Side-chain swaps in a minibinder against an Actinomycetota thioesterase

The target is a thioesterase from Actinomycetota, possibly one domain of a larger protein. Its site combines helices, strands and adjoining loops, and the binder is a 91-residue miniprotein.

Target sequence: MSETLWDVERLTEATRQSVPMAAQTRVEVVEAERGRVVLRMPLEGNGNHIGTMYAGALFALCEFPGGTLFSTTFDASRYYPIVKGVDISFRKFAGTDITVEASMSEEEAARIAAAADEHGKADYDLVMELKDTGGNVVAISTNRYQMRSHGI

Starting binder: SARYERAADRLMGKFVKYLKSKGIEQIDIFFYFSGLQADYDDDDNVLALLRYMIKFFAKVAAKNKDEDSPLYKLLSSKSDDEVIEDLIRER

Computed backbone of the complex, before any changes:
């Protein structure tokens, strides 16, 4: 059960400020709670010459949620994440605004934190579906992370 | 090697402690970590990351006009190699 209200406007600002490219995409955090975030990228401004979403924009969209989910789920005063790899497969034309959900159960979050406390690090994956406004999966990513304890 | 990885972890912790001392909230701290690509399995890569972190974190403190901070003094009073060795030896 989530006891914390997350300010999606603040999370949107933090996501956009993480790197200059993120601001240029106009990505938005539209839902946020402990263990679950939903981001949306508008098609306008991110399209190719055909009018579908540029593959590089889809890659950026699948990469943004890892940090956002980290910020709602783990204590940045104790841990930090690194990105070990990203695999994305493009399935359908992305002809609308695109959303992505990143989530993690409390059991998995507890496992990751306990492993980082005990061993200094913990590997985990996020498997994400990127969806158009009709709910069609246009891309799938598997993102590989390592959460490390920074020893404070 | 585990000692270089631990040095990187320790340096990250000192930077996070610095950011918290400036009143930066958790929601904004991940701003500095978002998209950090790293390969901790190779000592040369961890050393390169350490040298980058030393330079970048010192610049953050300098931009905040905080050259008297413990973080800035740690990162700017010695060579990168000496800073890394201090981080390795820290208890």
């Amino acid at each position: 059960m989530s006891e914390t209200l997350w300010d999606v406007e603040r999370l949107t600002e933090a996501t956009r400020q993480s790197v200059p490219m993120a601001a240029q995409t106009r990505v938005e955090v539209v839902e946020a709670e402990r263990g679950r975030v939903v981001l949306r990228m508008p098609l306008e401004g991110n399209g190719n010459h055909i009018g579908t979403m540029y593959a590089g924009a889809l890659f950026a969209l699948c990469e943004f949620p890892g940090g956002t989910l980290f910020s709602t789920t783990f204590d940045a005063s104790r841990y930090y994440p690194i990105v070990k790899g990203v695999d994305i497969s493009f399935r359908k034309f992305a002809g609308t605004d695109i959303t992505v959900e990143a989530s993690m159960s409390e059991e998995e979050a507890a496992r990751i934190a306990a492993a980082a406390d005990e061993h200094g690090k913990a590997d985990y994956d996020l498997v994400m579906e990127l969806k158009d406004t009709g709910g069609n999966v246009v891309a799938i990513s598997t993102n590989r992370y390592q959460m490390r304890s920074h020893g404070i | 090697s585990a000692r270089y990885e631990r040095a990187a972890d320790r340096l990250m912790g000192k930077f996070v402690k610095y950011l918290k001392s400036k009143g930066i909230e958790q929601i904004d701290i991940f701003f500095y970590f978002s998209g950090l690509q790293a390969d901790y399995d190779d000592d040369d890569n961890v050393l390169a990351l350490l040298r980058y972190m030393i330079k970048f974190f010192a610049k953050v403190a300098a931009k905040n006009k905080d050259e008297d901070s413990p973080l800035y003094k740690l990162l700017s009073s010695k060579s990168d190699d000496e800073v890394i060795e201090d981080l390795i030896r820290e208890r």

The target's helices contribute Arg10, Leu11, Ser18, Gly67, Phe70 and Ser71, and its strands Tyr80, Ile82, Val83, Lys121 and Arg148. Ala76, Ser77 and His150 lie in loops. All structures and outcomes here are computed, and none has been checked by experiment. Each round makes swaps in the parent, the best design so far, and is compared with it.

Round 1. M12S improves the modelled interface. Met12, in the binder's first helix, packs against target Tyr80. Ser12 keeps that contact and adds a hydrogen bond to target His150, so a small hydroxyl side chain seems to suit this spot. Binder Phe33 also gains packing on His150, and binder Glu25 a salt bridge to target Arg10. This variant becomes the parent.

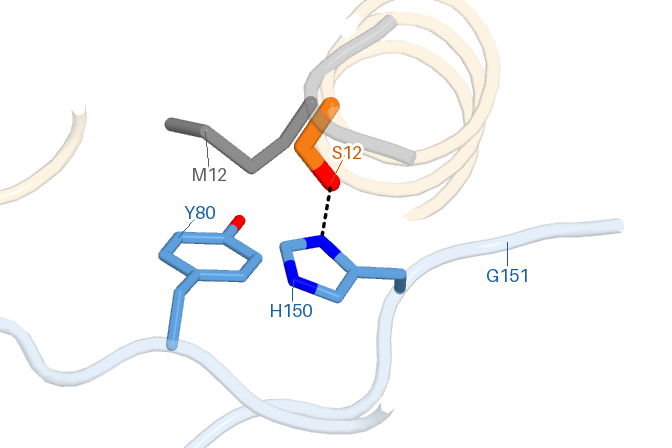
M12S beside target Tyr80, His150 and Gly151, with the old side chain gray, the new one orange and target residues blue. Here and below, any dashes link polar atoms that lie close in one sampled model; the discussion ignores those that don't recur across predictions.

Round 2. With L36I and Q37V, the modelled interface deteriorates sharply. In the parent, binder loop residue Leu36 packs on target Tyr80 and forms a backbone hydrogen bond with target Val83, while binder Gln37 only grazes Ile82 and Val83. The variant cannot be placed reliably, leaving no contacts to explain the result. Both swaps are dropped.

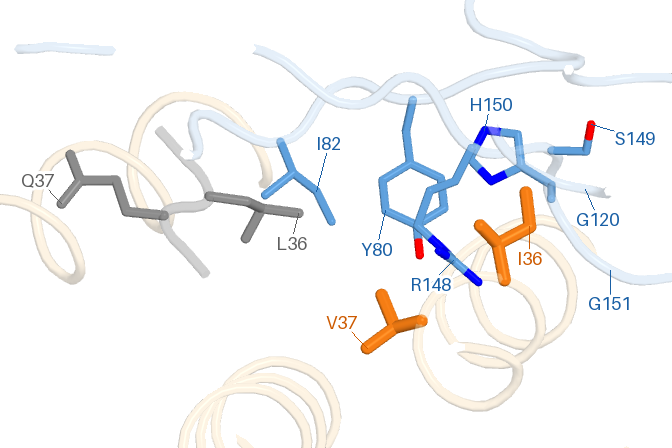
L36I and Q37V laid onto the parent's pose, with target Tyr80, Ile82 and Arg148.

Round 3. F33L causes the modelled interface to deteriorate. Phe33, in the binder's second helix, spans target Tyr80 and His150, whereas Leu33 reaches only Tyr80. The broad aromatic ring probably bridges these two target rings better than a shorter aliphatic group can. Phe33 stays.

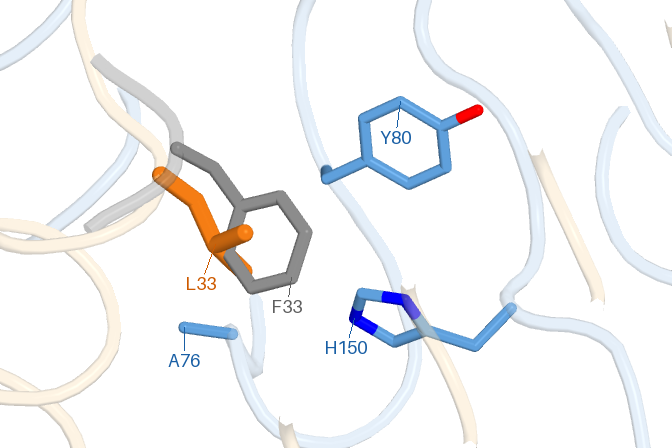
F33L with target Ala76, Tyr80 and His150.

Round 4. G13Q and K20P are made together, and the modelled interface deteriorates. In the binder's first helix, Gly13 scarcely meets target His150 and Gly151; Gln13 packs on both and hydrogen-bonds to the Gly151 backbone. Pro20, however, loses the packing of Lys20 on target Ser77, and binder Phe30 leaves target Pro81. Proline lacks the amide hydrogen a helix needs and may outweigh the glutamine's gains, but neither swap is isolated. Neither is kept.

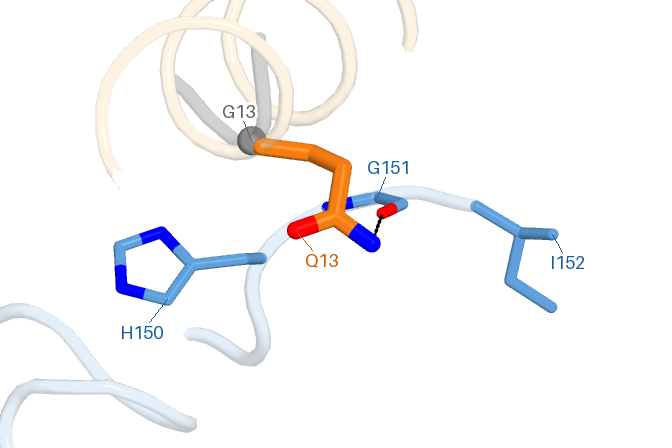
G13Q with target His150, Gly151 and Ile152.

Round 5. Under S12Y, Q26I and F31W, the modelled interface deteriorates severely. The parent's Ser12 contacts target Tyr80 and His150, its Gln26 packs on target Leu5, Asp75 and Ala76, and its Phe31 on target Ala14 and Ser18. No dependable pose emerges for the variant. Crowding by the larger aromatics or loss of the polar glutamine could contribute, but the effects cannot be separated. The parent stands.

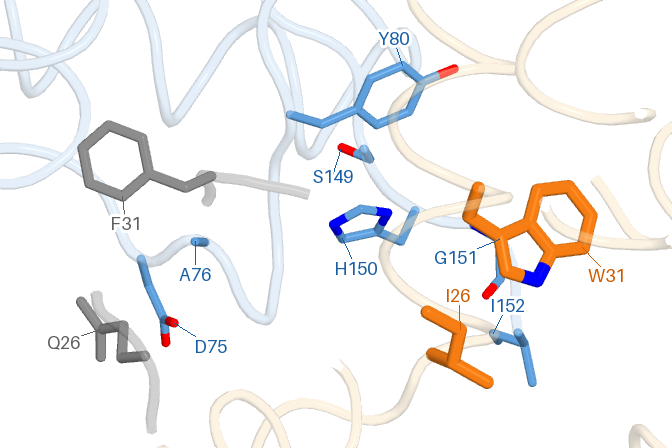
Q26I and F31W laid onto the parent's pose, with target Asp75, Ala76, Tyr80 and His150.

Round 6. Q37V and A38F leave the modelled interface essentially unchanged. In the binder's loop, Val37 is as marginal as Gln37, just brushing target Val83. Phe38 keeps the backbone hydrogen bond of Ala38 to Val83, which needs no particular side chain, and its ring adds no packing. Val37 is thus tolerable in this combination, unlike in round 2. The parent is retained.

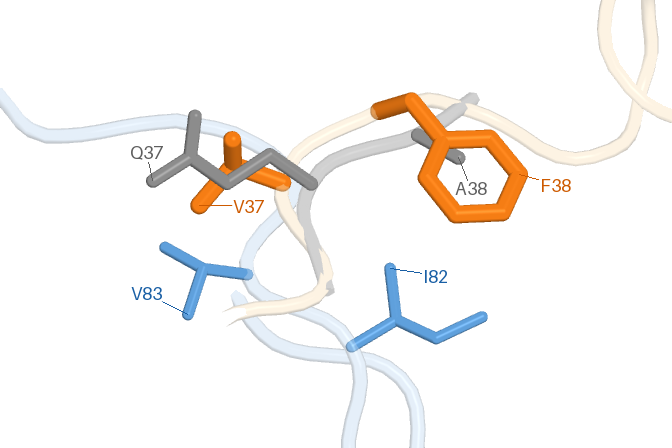
A38F and Q37V with target Ile82 and Val83.

Round 7. After F30L, the modelled interface holds steady. Leu30, in the binder's second helix, covers the same target residues as Phe30: Gly67, Phe70, Ser71 and Pro81. Nearby, binder Gln26 gains hydrogen bonds to the target backbone at Ser71 and Ala76, while binder Glu25 loses its salt bridge to target Arg10. An aromatic ring appears unnecessary at position 30, but the swap is not adopted.

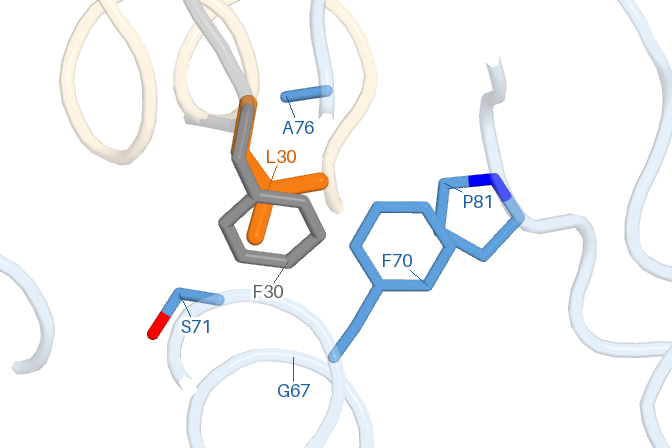
F30L with target Gly67, Phe70, Ser71, Ala76 and Pro81.

Round 8. The modelled interface deteriorates with S12T, V16I and L36V. Binder Thr12 packs on target Tyr80 and His150 but lacks the serine's hydrogen bond. Binder Ile16 keeps the contact of Val16 with His150 and loses target Ser77. Binder Val36 retains the backbone bond to target Val83 but no longer reaches Tyr80, and binder Phe33 slips off His150. These conservative swaps plausibly add up to a looser fit around the two target rings, and all are discarded.

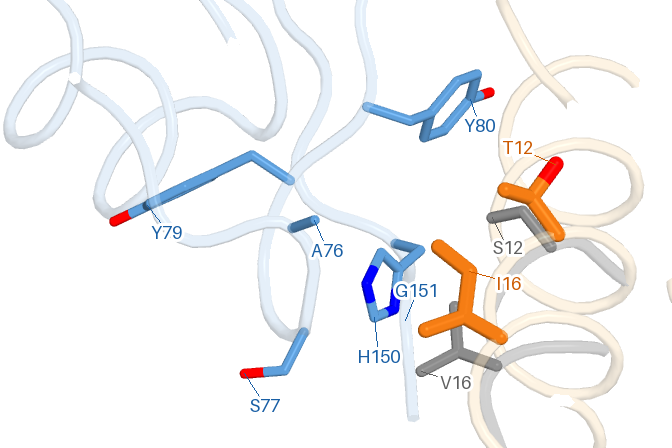
V16I and S12T with target Ser77, Tyr80 and His150.

Round 9. With A8D alone, the modelled interface deteriorates drastically. Ala8, in the binder's first helix, makes only glancing contact with target Tyr80, yet the Asp8 variant has no credible pose. A carboxylate may be hard to keep solvated there, or may be repelled by nearby target Asp117 and Glu118, though no contacts confirm either idea. Ala8 is kept.

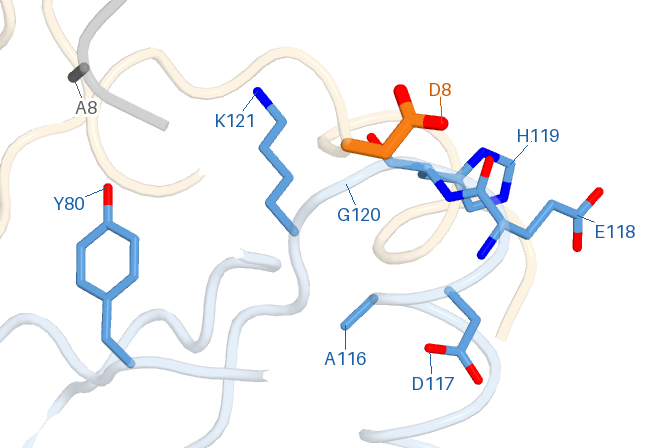
A8D laid onto the parent's pose, with target Tyr80, Asp117, Glu118 and Lys121.

Round 10. G13N, F30D and L36M make the modelled interface deteriorate steeply. In the parent, Gly13 skims target His150 and Gly151, Phe30 covers the patch around target Gly67 and Phe70, and Leu36 contacts target Tyr80 and Val83. The variant's placement is too uncertain to read. Burying the charge of Asp30 against that uncharged patch is a plausible cause, though the other swaps may share responsibility. None goes forward.

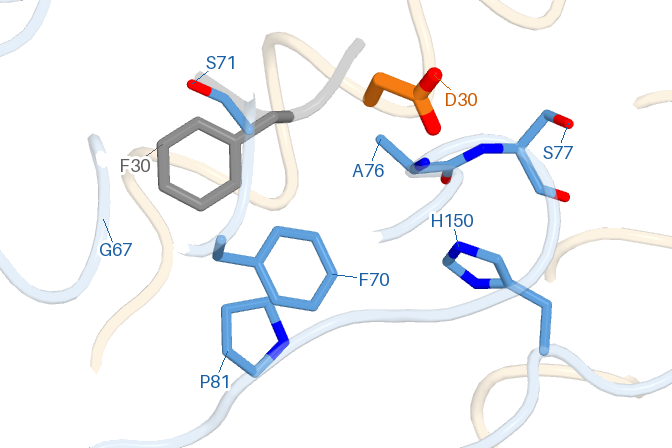
F30D laid onto the parent's pose, with target Gly67, Phe70, Ser71 and Pro81.

Round 11. I27P, F31Y and L36E are combined, and the modelled interface deteriorates. In the binder's second helix, Pro27 keeps the contact of Ile27 with target Arg10 but loses target Leu11, and Tyr31 keeps that of Phe31 with target Ala14 but loses Ser18. Binder Glu36 preserves the backbone bond to target Val83 without the leucine's packing on Tyr80. Thinner packing and a proline within the helix are likely contributors. The parent is unchanged.

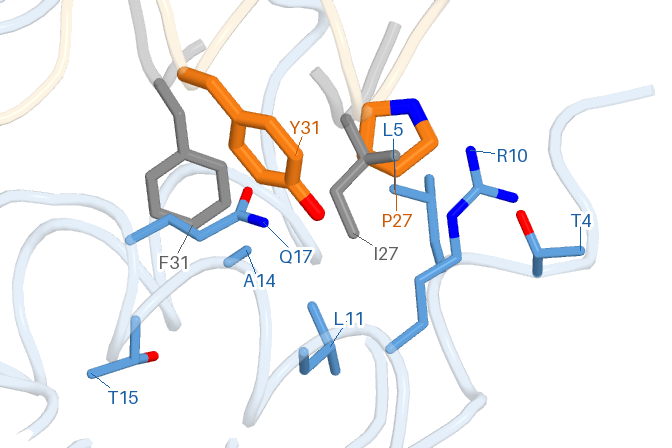
F31Y and I27P with target Arg10, Leu11, Ala14 and Thr15.

Round 12. With F30S and S34Y, the modelled interface improves. Binder Ser30 gives up the contacts of Phe30 with target Gly67 and Pro81, but still packs on Phe70 and Ser71 and now hydrogen-bonds to Ser71. In the following loop, Ser34 hardly reaches target Ser18, whereas Tyr34 packs on Ser18 and Gly67 and also bonds to Ser71. Binder Phe31 shifts from Ser18 to target Leu11, and binder Ile27 loses its packing on target Arg10 and Leu11. The swaps look complementary, with serine perhaps making room for the tyrosine, although neither is tested alone. Both enter the new parent.

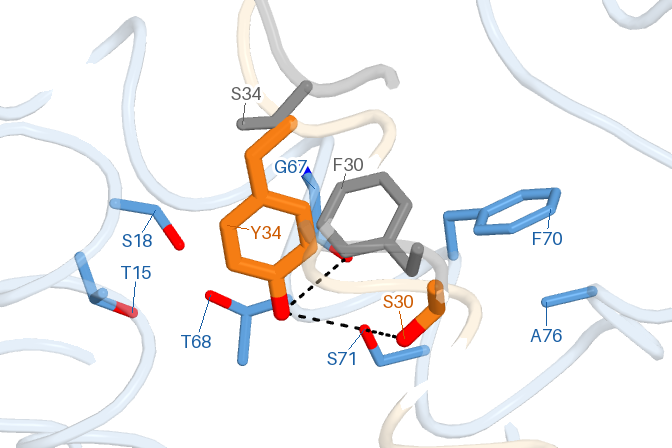
F30S and S34Y with target Ser18, Gly67, Phe70 and Ser71.

Round 13. A38Y and L49F make no appreciable difference to the modelled interface. Binder Tyr38, like Ala38, offers only its backbone hydrogen bond to target Val83, although neighbouring Gln37 now packs there. Leu49, in the binder's third helix, grazes target Ile82, and Phe49 makes no stable contact. Neither ring finds a surface to cover, and neither is retained.

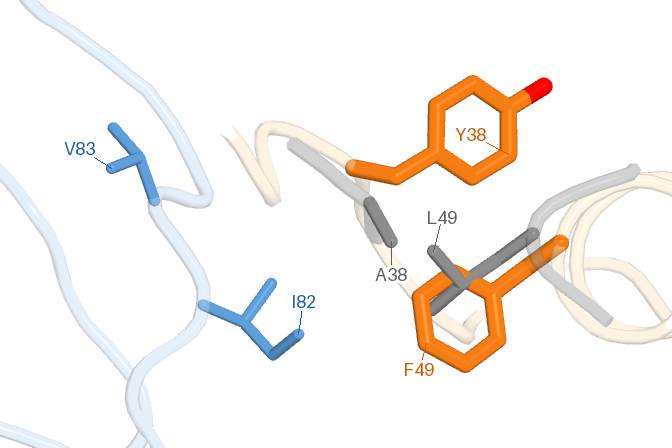
A38Y and L49F with target Ile82 and Val83.

Round 14. The modelled interface improves with I27F, Y40P and E67K. Binder Ile27, by now only brushing the target, gives way to Phe27, which packs on target Trp6, Leu11 and Ser71. In the binder's loop, Tyr40 hydrogen-bonds to target Tyr80 and packs on Ile82 and Arg148; Pro40 instead packs on target Lys84 and Gln146. Binder position 67 has no lasting target contact as glutamate or lysine. The larger ring at 27 plausibly fills a hydrophobic gap, but the credit cannot be divided. All three swaps are carried forward.

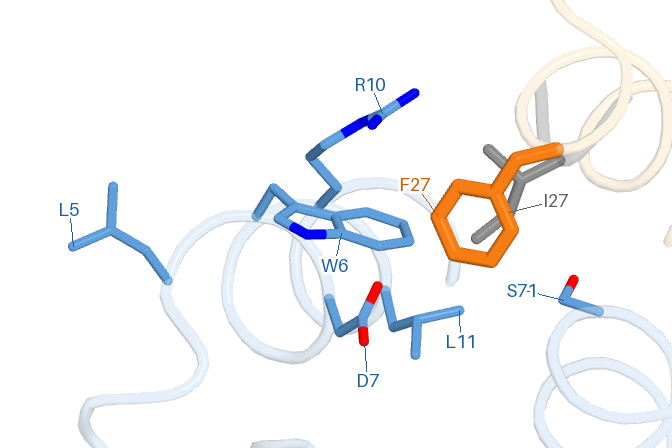
I27F with target Trp6, Arg10, Leu11 and Ser71.

Round 15. D44E leaves the modelled interface much as it was. Neither Asp44 nor Glu44, in the binder's third helix, makes steady contact with the target, and the swap preserves the charge. The parent keeps Asp44.

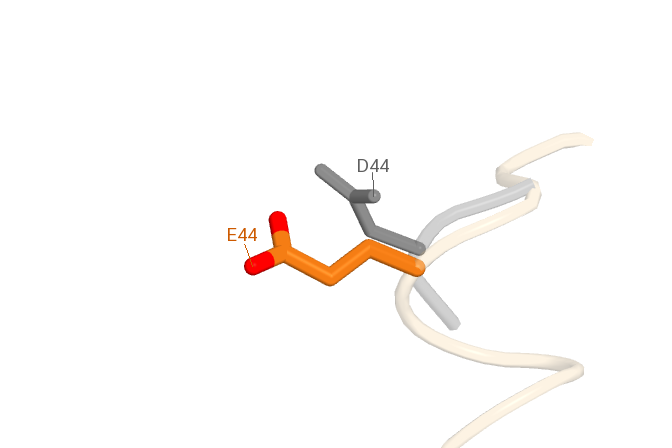
D44E, with no target residue close enough to be drawn.

Round 16. On introducing R6K, Q37S and A38Y, the modelled interface deteriorates. Binder position 6 stays clear of the target, and binder Ser37, like Gln37, only skims Val83. Binder Tyr38 adds packing on target Ile82 to the existing backbone bond, while binder Tyr34 trades target Ala14 for Val19. These modest shifts do not account for the decline. The swaps are set aside.

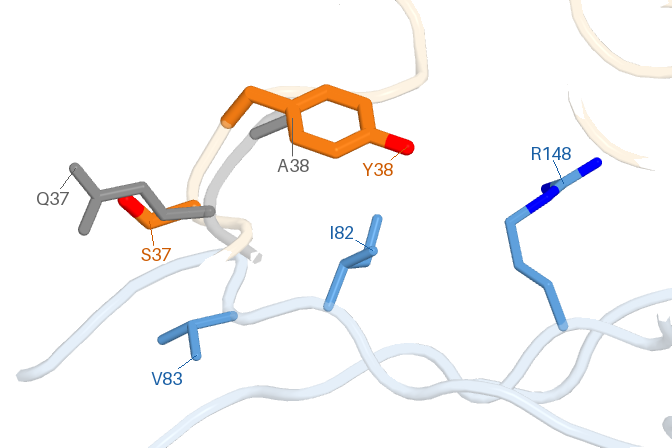
A38Y and Q37S with target Ile82, Val83 and Arg148.

Round 17. L36I and P40D leave the modelled interface about level. Binder Ile36 keeps the backbone bond to target Val83 and packs on Ile82 in place of Tyr80. Binder Asp40 exchanges the proline's packing on target Lys84 and Gln146 for a salt bridge to Lys121 and a hydrogen bond to Gln146, and binder Asp39 pairs with Lys84. The cost of desolvating these charges may offset their pairing. Ile36 is tolerated here, so its part in round 2 seems to depend on context. The parent remains.

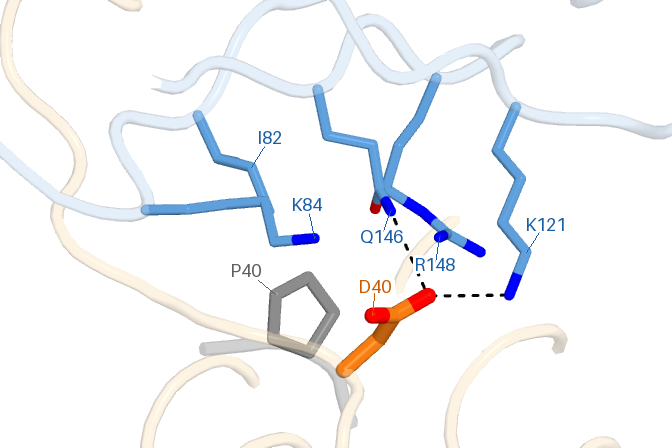
P40D with target Ile82, Lys84, Lys121, Gln146 and Arg148.

The best design overall comes from round 14 and carries M12S, I27F, F30S, S34Y, Y40P and E67K. Its modelled interface is confidently predicted and greatly improved over the start.

Final binder: SARYERAADRLSGKFVKYLKSKGIEQFDISFYFYGLQADPDDDDNVLALLRYMIKFFAKVAAKNKDKDSPLYKLLSSKSDDEVIEDLIRER

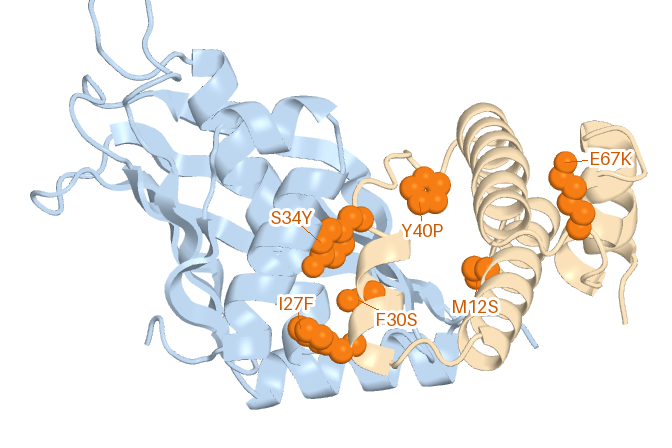
The final complex, with the target pale blue, the binder pale orange and side chains that differ from the start as orange spheres.

Along the binder's first helix, the predictions favor acidic Glu5 and Asp9 opposite target Arg148, with Glu5 also reaching Lys121, though neither was varied. They favor a small hydroxyl at binder position 12 for target His150, Val16 against target Ser77 and His150, and an aromatic ring at binder position 33 spanning target Tyr80 and His150.

Against the target's helices, the favored combination is binder Phe27 and Phe31 on the surface around Trp6, Leu11 and Ala14, binder Asp28 paired with Arg10, and binder Ser30 and Tyr34 hydrogen-bonded to Ser71. The binder's loop holds target Val83 through the backbone at positions 36 and 38. A leucine-sized hydrophobe suits position 36, extra bulk at 38 shows no benefit, and position 40 can use packing or polar contacts.

The predictions argue most directly against aspartate at binder position 8 and leucine at 33. More tentatively, since these swaps came with others, they disfavor a charge at 30, a larger residue at 12, and proline at helical positions 20 and 27.